A nanobody against a Sel1 repeat protein from Neisseriaceae

The starting design is a 122-residue nanobody (VHH) directed at a largely helical surface of a Sel1 repeat superfamily protein from Neisseriaceae.

Target sequence, possibly one domain of the protein: MRLCGRLKKGNRMKTRLSAAALILALCLPPAQADVVFADPPHWKQLHEGETAYLNRDYRRALQILLPLADNGDYTVRSIVQPKLAQIYVLGPEGVKNPAEAARWLHKAAEGGDIGSQYYLGLLYLRGRDRDFDIKPDAAQAAKWFAKAAEQGHADAALTLASIYEEGADGLPQDMAAAARWYRKAAELGKPNAAAVLAQMYAQGVGVKRDLREAEKWRRRAEQDGER

Starting design: QVQLQESGGGLVQPGGSLRLSCAASGFTFSSSWMSWVRQAPGEGREWVSRINPDGSEKYYADSVKGRFTIARDNVKNTLYLLMDSLKSDDTAVYYCARERHFLLSLEDGYYWGQGTQVTVSS

Computed backbone of the complex, before any changes:
């Protein structure tokens, strides 16, 4: 709802109202008139830490950002935690710390950061990134890929589907799970996933055989591949 | 491939106004946090402003608060920076930046545009 209609162009009578009276008369309840545009807690520190990070002053960035990583509100924590993981990977010898990088990556992923979830899945799947202190674990990889996929990460869904299709140490082959995750990837626009799902329905692999579903997903793969 | 193309820079007088635009492609713009970052001649980069995916949360550096407004159009996949009351201290190259998800690049954790020059001089 806009400003008071009495401020329209043309022959309308011009009325000057105080800011509070205008808000009450027009569009805003009194509580909105009292809203102060304030930054979230710790915003000044976040800005300073981000500026240090942008200039690769990683020691200063750590000094400023570490206190915010647990004590800020959700917005501040969600910005800071992935940056801490990255500082501990990219920093010079006195800053670099694979164990801290892994710890903050886990916290960022637990906090819902999609990129951290996907990357953590990749680390658990590959297992030998010396910049992170993470041992291979296909079941953990699957868990983190699933979390990213549920938030709309299409590559996570596709990767998870292929892991279930192939099977891995600690994560047995599961064609029903593969079909579910190929469906998720296809719904997120991956034409190769839609093509695989169509074949799975045509053959009754991982799903009950259903030629109508097979044709539906085959058409979807063609449409998405043409884009 | 993420692509960010800034435009709208130029030469203005102190007290003037500019609108910067950033056309985005190669990623889901409407689910990404977006930022403006600037770099003055001979200086480091300075974070300017940040906006969340749906545009409901906007944040500004103290140096520009009250003068600059960040906005986004998720239909056109375009990020904006509306700059009013420009000062000589605002002279810089302005970059549109997408915060990337964690990792892999050796860059500073952002995908960057090419930048657009803003020059404020009398």

Every verdict on binding is a prediction drawn from a modelled interface, so neither structures nor outcomes are measured. Numbering runs sequentially along each chain and follows no antibody scheme. Residues belong to the binder unless marked as the target's.

The nanobody uses its framework as well as its loops. Val37 and Trp112 join Tyr110 of CDR3 around target Leu54, while Trp47 lies against target Trp43 and His47. Arg50, Asp62 and Lys65 form salt bridges with target Glu50, Lys44 and Asp39, respectively. In CDR3, Phe102 sits among target Ala85, Gln86, Leu105, Ser116, Tyr119 and Phe132. Each design is made from, and compared with, the best so far, called the template.

Design 1. With p.Glu99Lys, the modelled interface deteriorates. In the template, Glu99 of CDR3 lies near the like-charged target Glu50, so a positive side chain might seem a better match. The variant has no reliable pose, however, and contacts cannot explain the result.

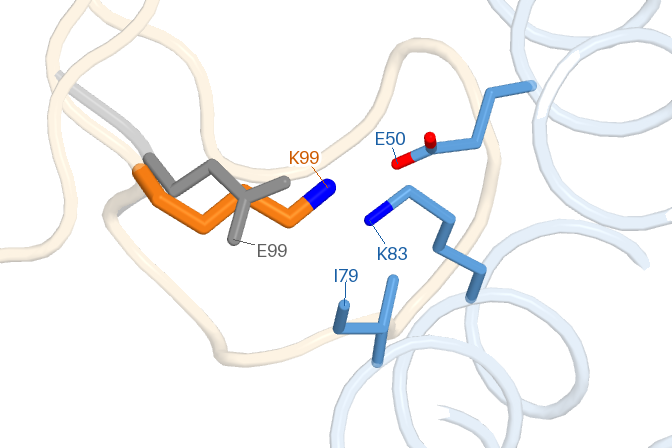
The p.Glu99Lys mutation overlaid on the template pose, with the old side chain gray, the new one orange and target Glu50, Ile79 and Lys83 blue. Only one of the repeated predictions is pictured each time, with dashes for its possible hydrogen bonds; the discussion ignores those that don't recur across predictions.

Design 2. The pair p.Arg50Asn + p.Arg100Lys scores below the template. Arg50 of CDR2 pairs with target Glu50 and leans on target Ile79, whereas Arg100 has no stable partner. A short, neutral asparagine cannot keep the salt bridge, which is a plausible cause, but the new pose is uncertain and the mutations are not separated.

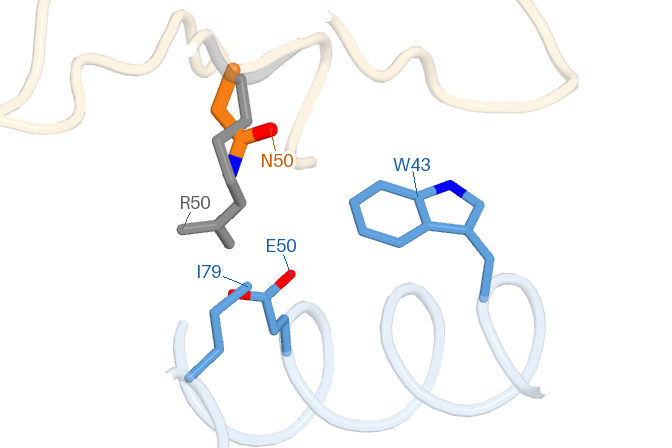
The p.Arg50Asn mutation overlaid on the template pose, beside target Trp43, Glu50 and Ile79.

Design 3. The mutation p.Tyr110Gly brings a predicted loss. Glycine removes the ring that covers target Leu54 and adds backbone freedom at the end of CDR3. Either effect could matter, since the variant cannot be placed with confidence.

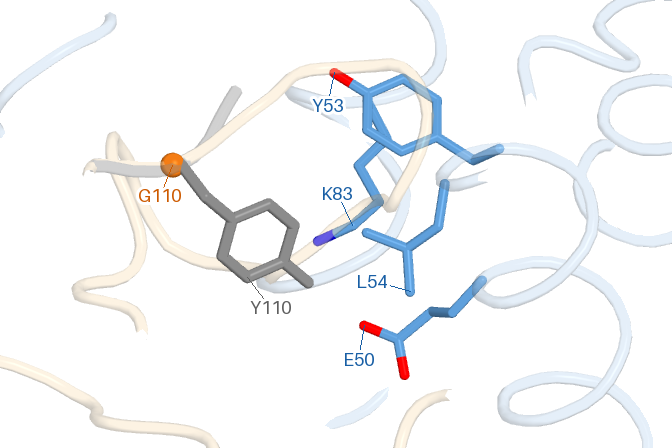
The p.Tyr110Gly mutation overlaid on the template pose, beside target Glu50, Tyr53, Leu54 and Lys83.

Design 4. Carrying p.Trp33Thr + p.Gly109Ile, the nanobody is a poorer predicted binder. Trp33 of CDR1 only grazes target Thr75, as Gly109 does target Tyr53 and Gln86. No dependable pose emerges, and such light contacts explain little. The starting design remains the template.

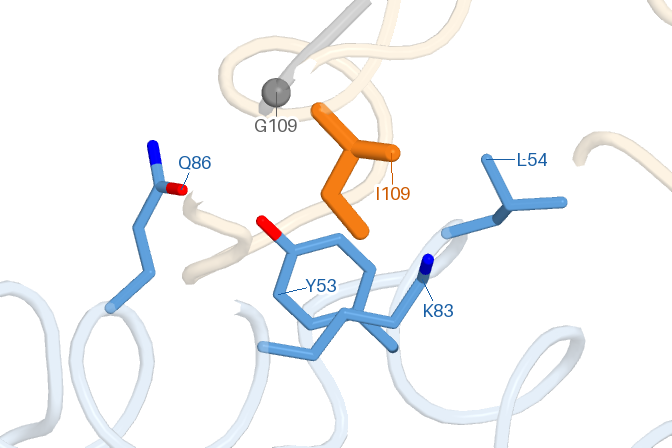
The p.Gly109Ile mutation overlaid on the template pose, beside target Tyr53, Leu54, Lys83 and Gln86.

Design 5. With p.Leu103Asp + p.Glu107Pro, the modelled interface improves greatly. Leu103 merely brushes target Gln86, but Asp103 makes a backbone hydrogen bond to it. Pro107, like the glutamate before it, touches the target only lightly, and Leu104 gains a contact with target Arg130. Proline restricts the backbone, so the pair may settle CDR3 into a suitable shape, though neither mutation can be credited alone. This design becomes the template.

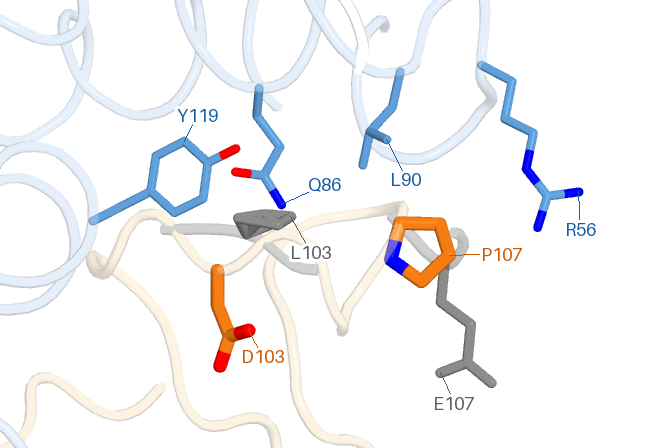
The mutations p.Leu103Asp + p.Glu107Pro, with target Arg56, Gln86, Leu90 and Tyr119.

Design 6. The pair p.Leu104Ile + p.Ser105Glu yields a predicted gain. Ile104 keeps the leucine's contacts with target Leu90 and Tyr119 but not those with target Val89 and Arg130, and residue 105 has no lasting contact in either form. As the pose shifts, His101 and Phe102 meet target Pro82, and Pro107 gains a backbone hydrogen bond to target Gln86. This seating may outweigh the loss of the Phe102 backbone bond to target Asp113 and of the Tyr110 contact with target Lys83. Both mutations are carried forward.

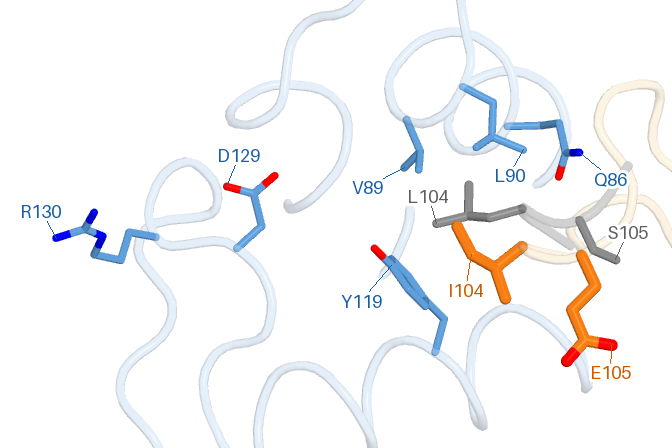
The mutations p.Leu104Ile + p.Ser105Glu, with target Gln86, Val89, Leu90, Tyr119 and Arg130.

Design 7. The p.Ile104Val variant scores about level with the template. The shorter valine reaches target Tyr119 but no longer target Leu90. In a shifted pose, Arg50 gains a hydrogen bond to target His47 while other contacts lapse, including the Pro107 bond to target Gln86. Position 104 seems to tolerate either branched side chain, and Ile104 stays.

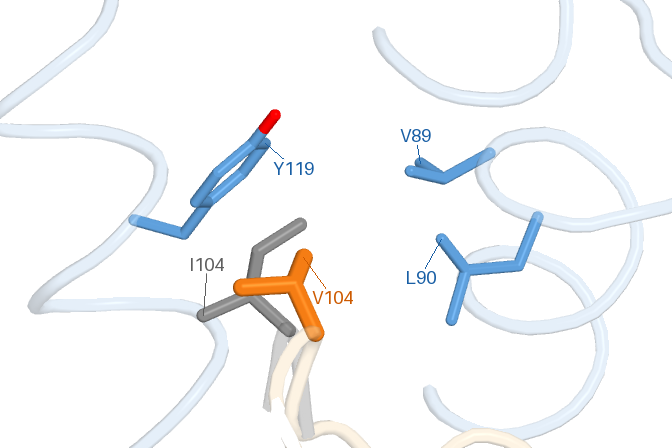
The p.Ile104Val mutation, with target Val89, Leu90 and Tyr119.

Design 8. The mutation p.Glu99Asp causes a large predicted loss. Glu99 has no persistent contact in this template, whereas Asp99 lies near the negative charge of target Glu50. The pose moves, His101 and Phe102 leave target Pro82, and Pro107 loses its bond to target Gln86. Repulsion may contribute, but glutamate has the same neighbour in the starting design, so side-chain length may matter too.

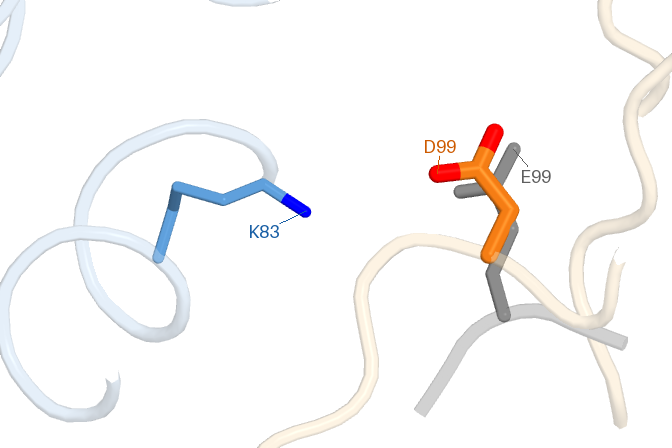
The p.Glu99Asp mutation, with target Lys83.

Design 9. With p.Gly109Phe, the design scores below the template. The ring rests on target Tyr53, Lys83 and Gln86, where glycine makes hardly any contact, and gains elsewhere include a salt bridge from Glu99 to target Lys83. Yet the binder shifts, parting Trp47 from target Trp43, and His101 and Phe102 from target Pro82. The added bulk appears to buy local contact at the expense of overall fit.

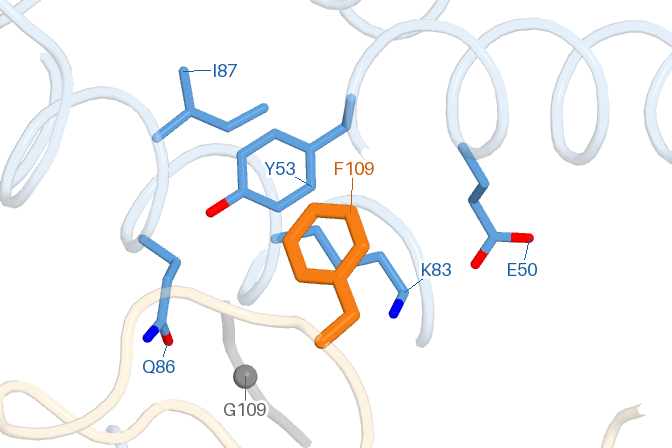
The p.Gly109Phe mutation, with target Glu50, Tyr53, Lys83, Gln86 and Ile87.

Design 10. The combination p.Glu99Asp + p.Gly109Phe gives a far poorer predicted binder. There is no trustworthy pose from which to read contacts. Each mutation is unfavourable alone, and neither rescues the other.

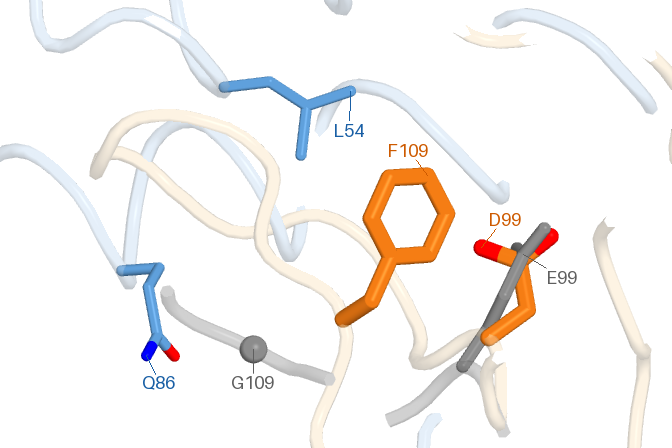
The mutations p.Glu99Asp + p.Gly109Phe overlaid on the template pose, beside target Leu54 and Gln86.

Design 11. With p.His101Gly, the design scores above the template. His101 lies against target Pro82, while glycine only skims target Pro82, Gln86 and Asp113. The pose adjusts and Phe102 recovers its backbone hydrogen bond to target Asp113, although Tyr60 loses a hydrogen bond to target Asp34. Removing the side chain may let the neighbouring backbone approach the target more comfortably. This design becomes the template.

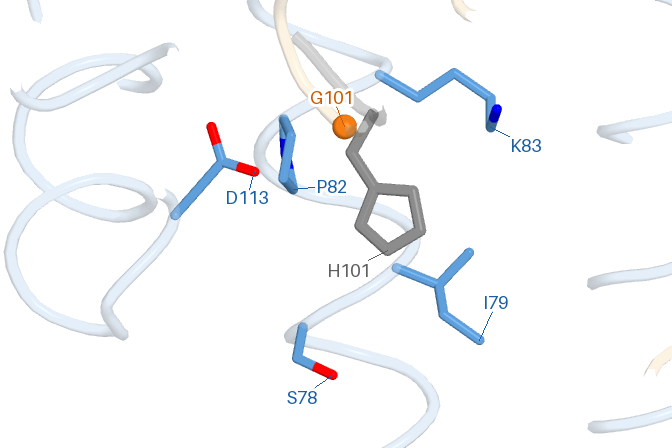
The p.His101Gly mutation, with target Ser78, Ile79, Pro82, Lys83 and Asp113.

Design 12. With p.Gly101Tyr + p.Phe102Trp, the modelled interface deteriorates sharply. Tyr101 scarcely reaches target Gln86. Trp102 occupies much the same site as phenylalanine and hydrogen-bonds to target Ser116, but gives up target Val89 and the backbone bond to target Asp113. In the displaced pose, Asp103 also loses its bond to target Gln86, and Ile104 leaves target Leu90. Together the larger side chains probably crowd the loop out of position.

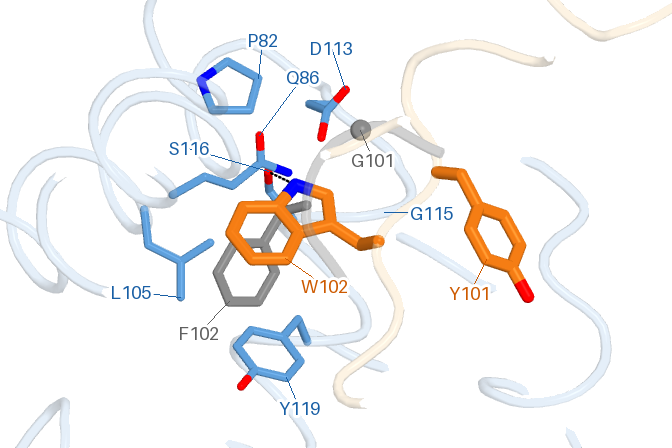
The mutations p.Gly101Tyr + p.Phe102Trp, with target Pro82, Gln86, Leu105, Asp113, Ser116 and Tyr119.

Design 13. The pair p.Tyr59Phe + p.Asp103Tyr scores far below the template. Phe59 in CDR2 stays on target Trp43 and adds target Thr75, and Tyr103 retains the backbone bond to target Gln86. The pose shifts, however: Tyr110 gains a hydrogen bond to target Lys83, but the positive Arg50 approaches that same lysine, and Pro107 loses its backbone bond to target Tyr53. The cost may therefore arise away from the mutated sites.

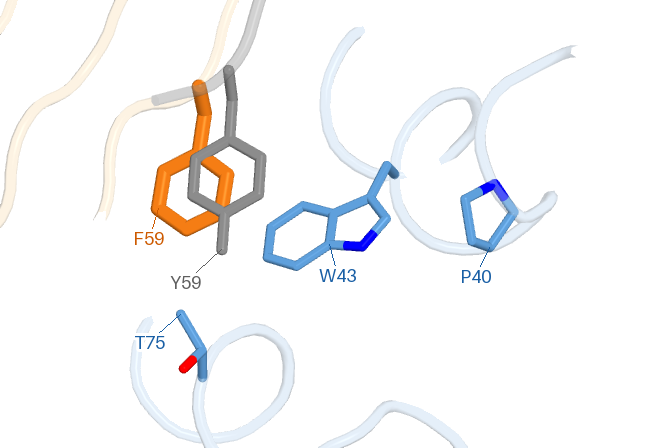
The p.Tyr59Phe mutation, with target Pro40, Trp43 and Thr75.

Design 14. For p.Phe102Tyr + p.Asp103His, the predicted loss is large. Both positions keep their backbone hydrogen bonds, but Tyr102 exchanges target Pro82 and Gly115 for target Phe132. Ile104 separates from target Leu90, and the Pro107 bond to target Gln86 breaks. The added hydroxyl may suit the pocket poorly, or Asp103 may help to shape the loop; this design cannot distinguish the two.

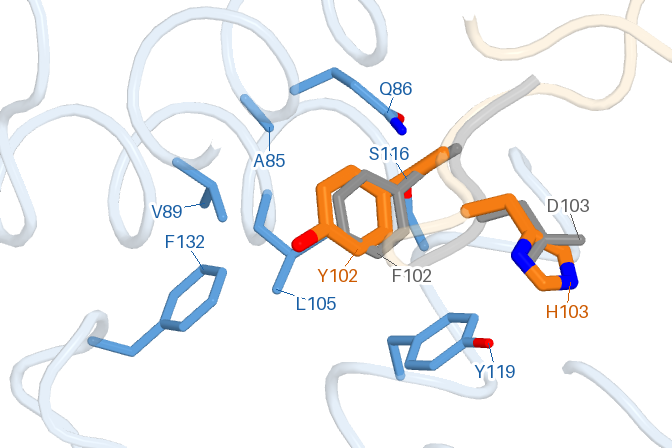
The mutations p.Phe102Tyr + p.Asp103His, with target Ala85, Gln86, Val89, Leu105, Tyr119 and Phe132.

Design 15. After p.Glu57Gln + p.Pro107Glu, predicted binding is essentially unchanged. Residue 57 of CDR2 only brushes target Thr75 in either form. Glu107 trades the proline's backbone bonds to target Tyr53 and Gln86 for a salt bridge with target Arg56, and Asp108 settles against target Tyr53 as the pose moves. The exchanges appear to balance, and the template is retained.

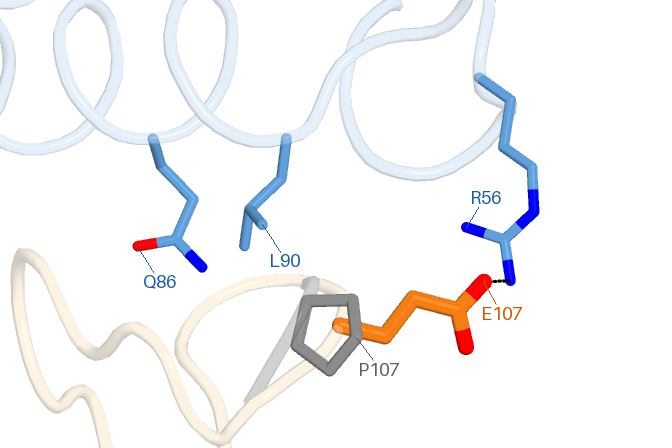
The p.Pro107Glu mutation, with target Arg56, Gln86 and Leu90.

Design 16. The p.Tyr59Phe + p.Gly101Ala variant is a poorer predicted binder. Phe59 keeps the contact with target Trp43. Ala101 presses on target Pro82, and Phe102 loses its backbone bond to target Asp113. This mirrors design 11 and suggests that even a methyl group interferes here, although the missing hydroxyl at position 59 may contribute.

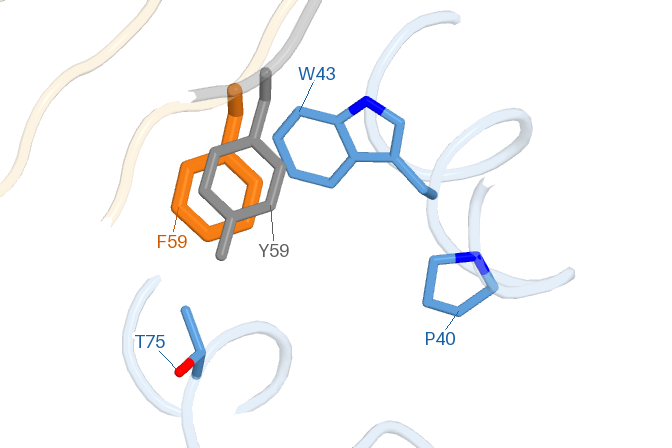
The p.Tyr59Phe mutation, beside target Pro40, Trp43 and Thr75.

Design 17. With p.Arg50Ser + p.Tyr59Phe, the modelled interface deteriorates. Arg50 lies on target Trp43 and pairs with target Glu50, and serine does neither. Phe59 keeps target Trp43 and adds target Pro40 in a shifted pose. The lost arginine contacts are a likely cause, consistent with design 2, but neither mutation is tested alone.

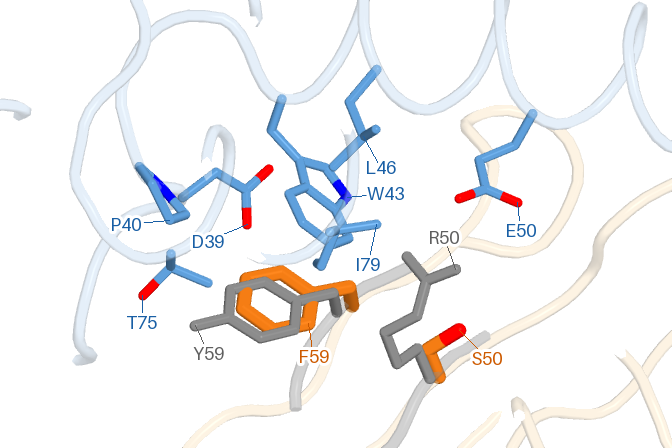
The mutations p.Arg50Ser + p.Tyr59Phe, with target Pro40, Trp43, Glu50, Thr75 and Ile79.

The best design overall is design 11, a far better predicted binder than the start, with a confidently modelled interface. It carries p.His101Gly + p.Leu103Asp + p.Leu104Ile + p.Ser105Glu + p.Glu107Pro, all in CDR3.

Final design: QVQLQESGGGLVQPGGSLRLSCAASGFTFSSSWMSWVRQAPGEGREWVSRINPDGSEKYYADSVKGRFTIARDNVKNTLYLLMDSLKSDDTAVYYCARERGFDIELPDGYYWGQGTQVTVSS

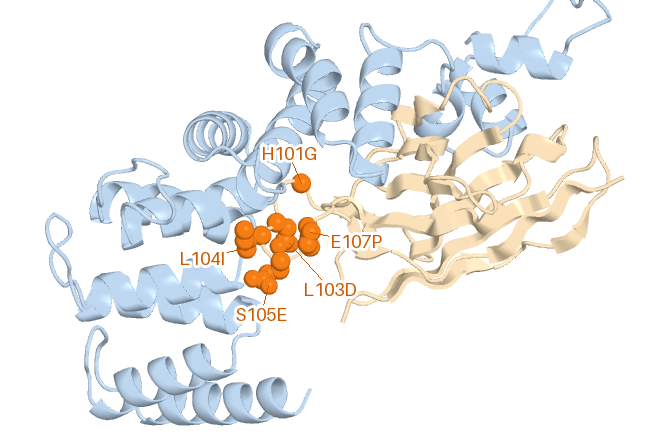
The whole final complex, with the target pale blue, the binder pale orange and side chains that differ from the start as orange spheres.

Against this target, the predictions favor a CDR3 that seats Phe102 in the pocket lined by target Pro82, Ala85, Val89, Leu105 and Tyr119. They prefer glycine beside it at 101, and accept isoleucine or valine at 104 against target Tyr119. Backbone hydrogen bonds tie the loop to target Tyr53, Gln86 and Asp113. Asp103 with Pro107 suits this arrangement, although glutamate at 107 can serve comparably in the final loop.

Elsewhere, the favored designs keep hydrophobic Val37, Tyr110 and Trp112 around target Leu54, and aromatic Trp47 and Tyr59 against target His47 and Trp43. They also keep the long, positive Arg50 opposite target Glu50, along with the salt bridges of Asp62 and Lys65, which are never varied.

The predictions disfavor lysine or aspartate at 99, bulk at 109 and glycine at 110. On the evidence of paired mutations only, they also disfavor larger rings at 102, aromatic residues at 103, short side chains at 50 and phenylalanine at 59. Extra local contact offers no predicted advantage here when it unseats the rest of the binder.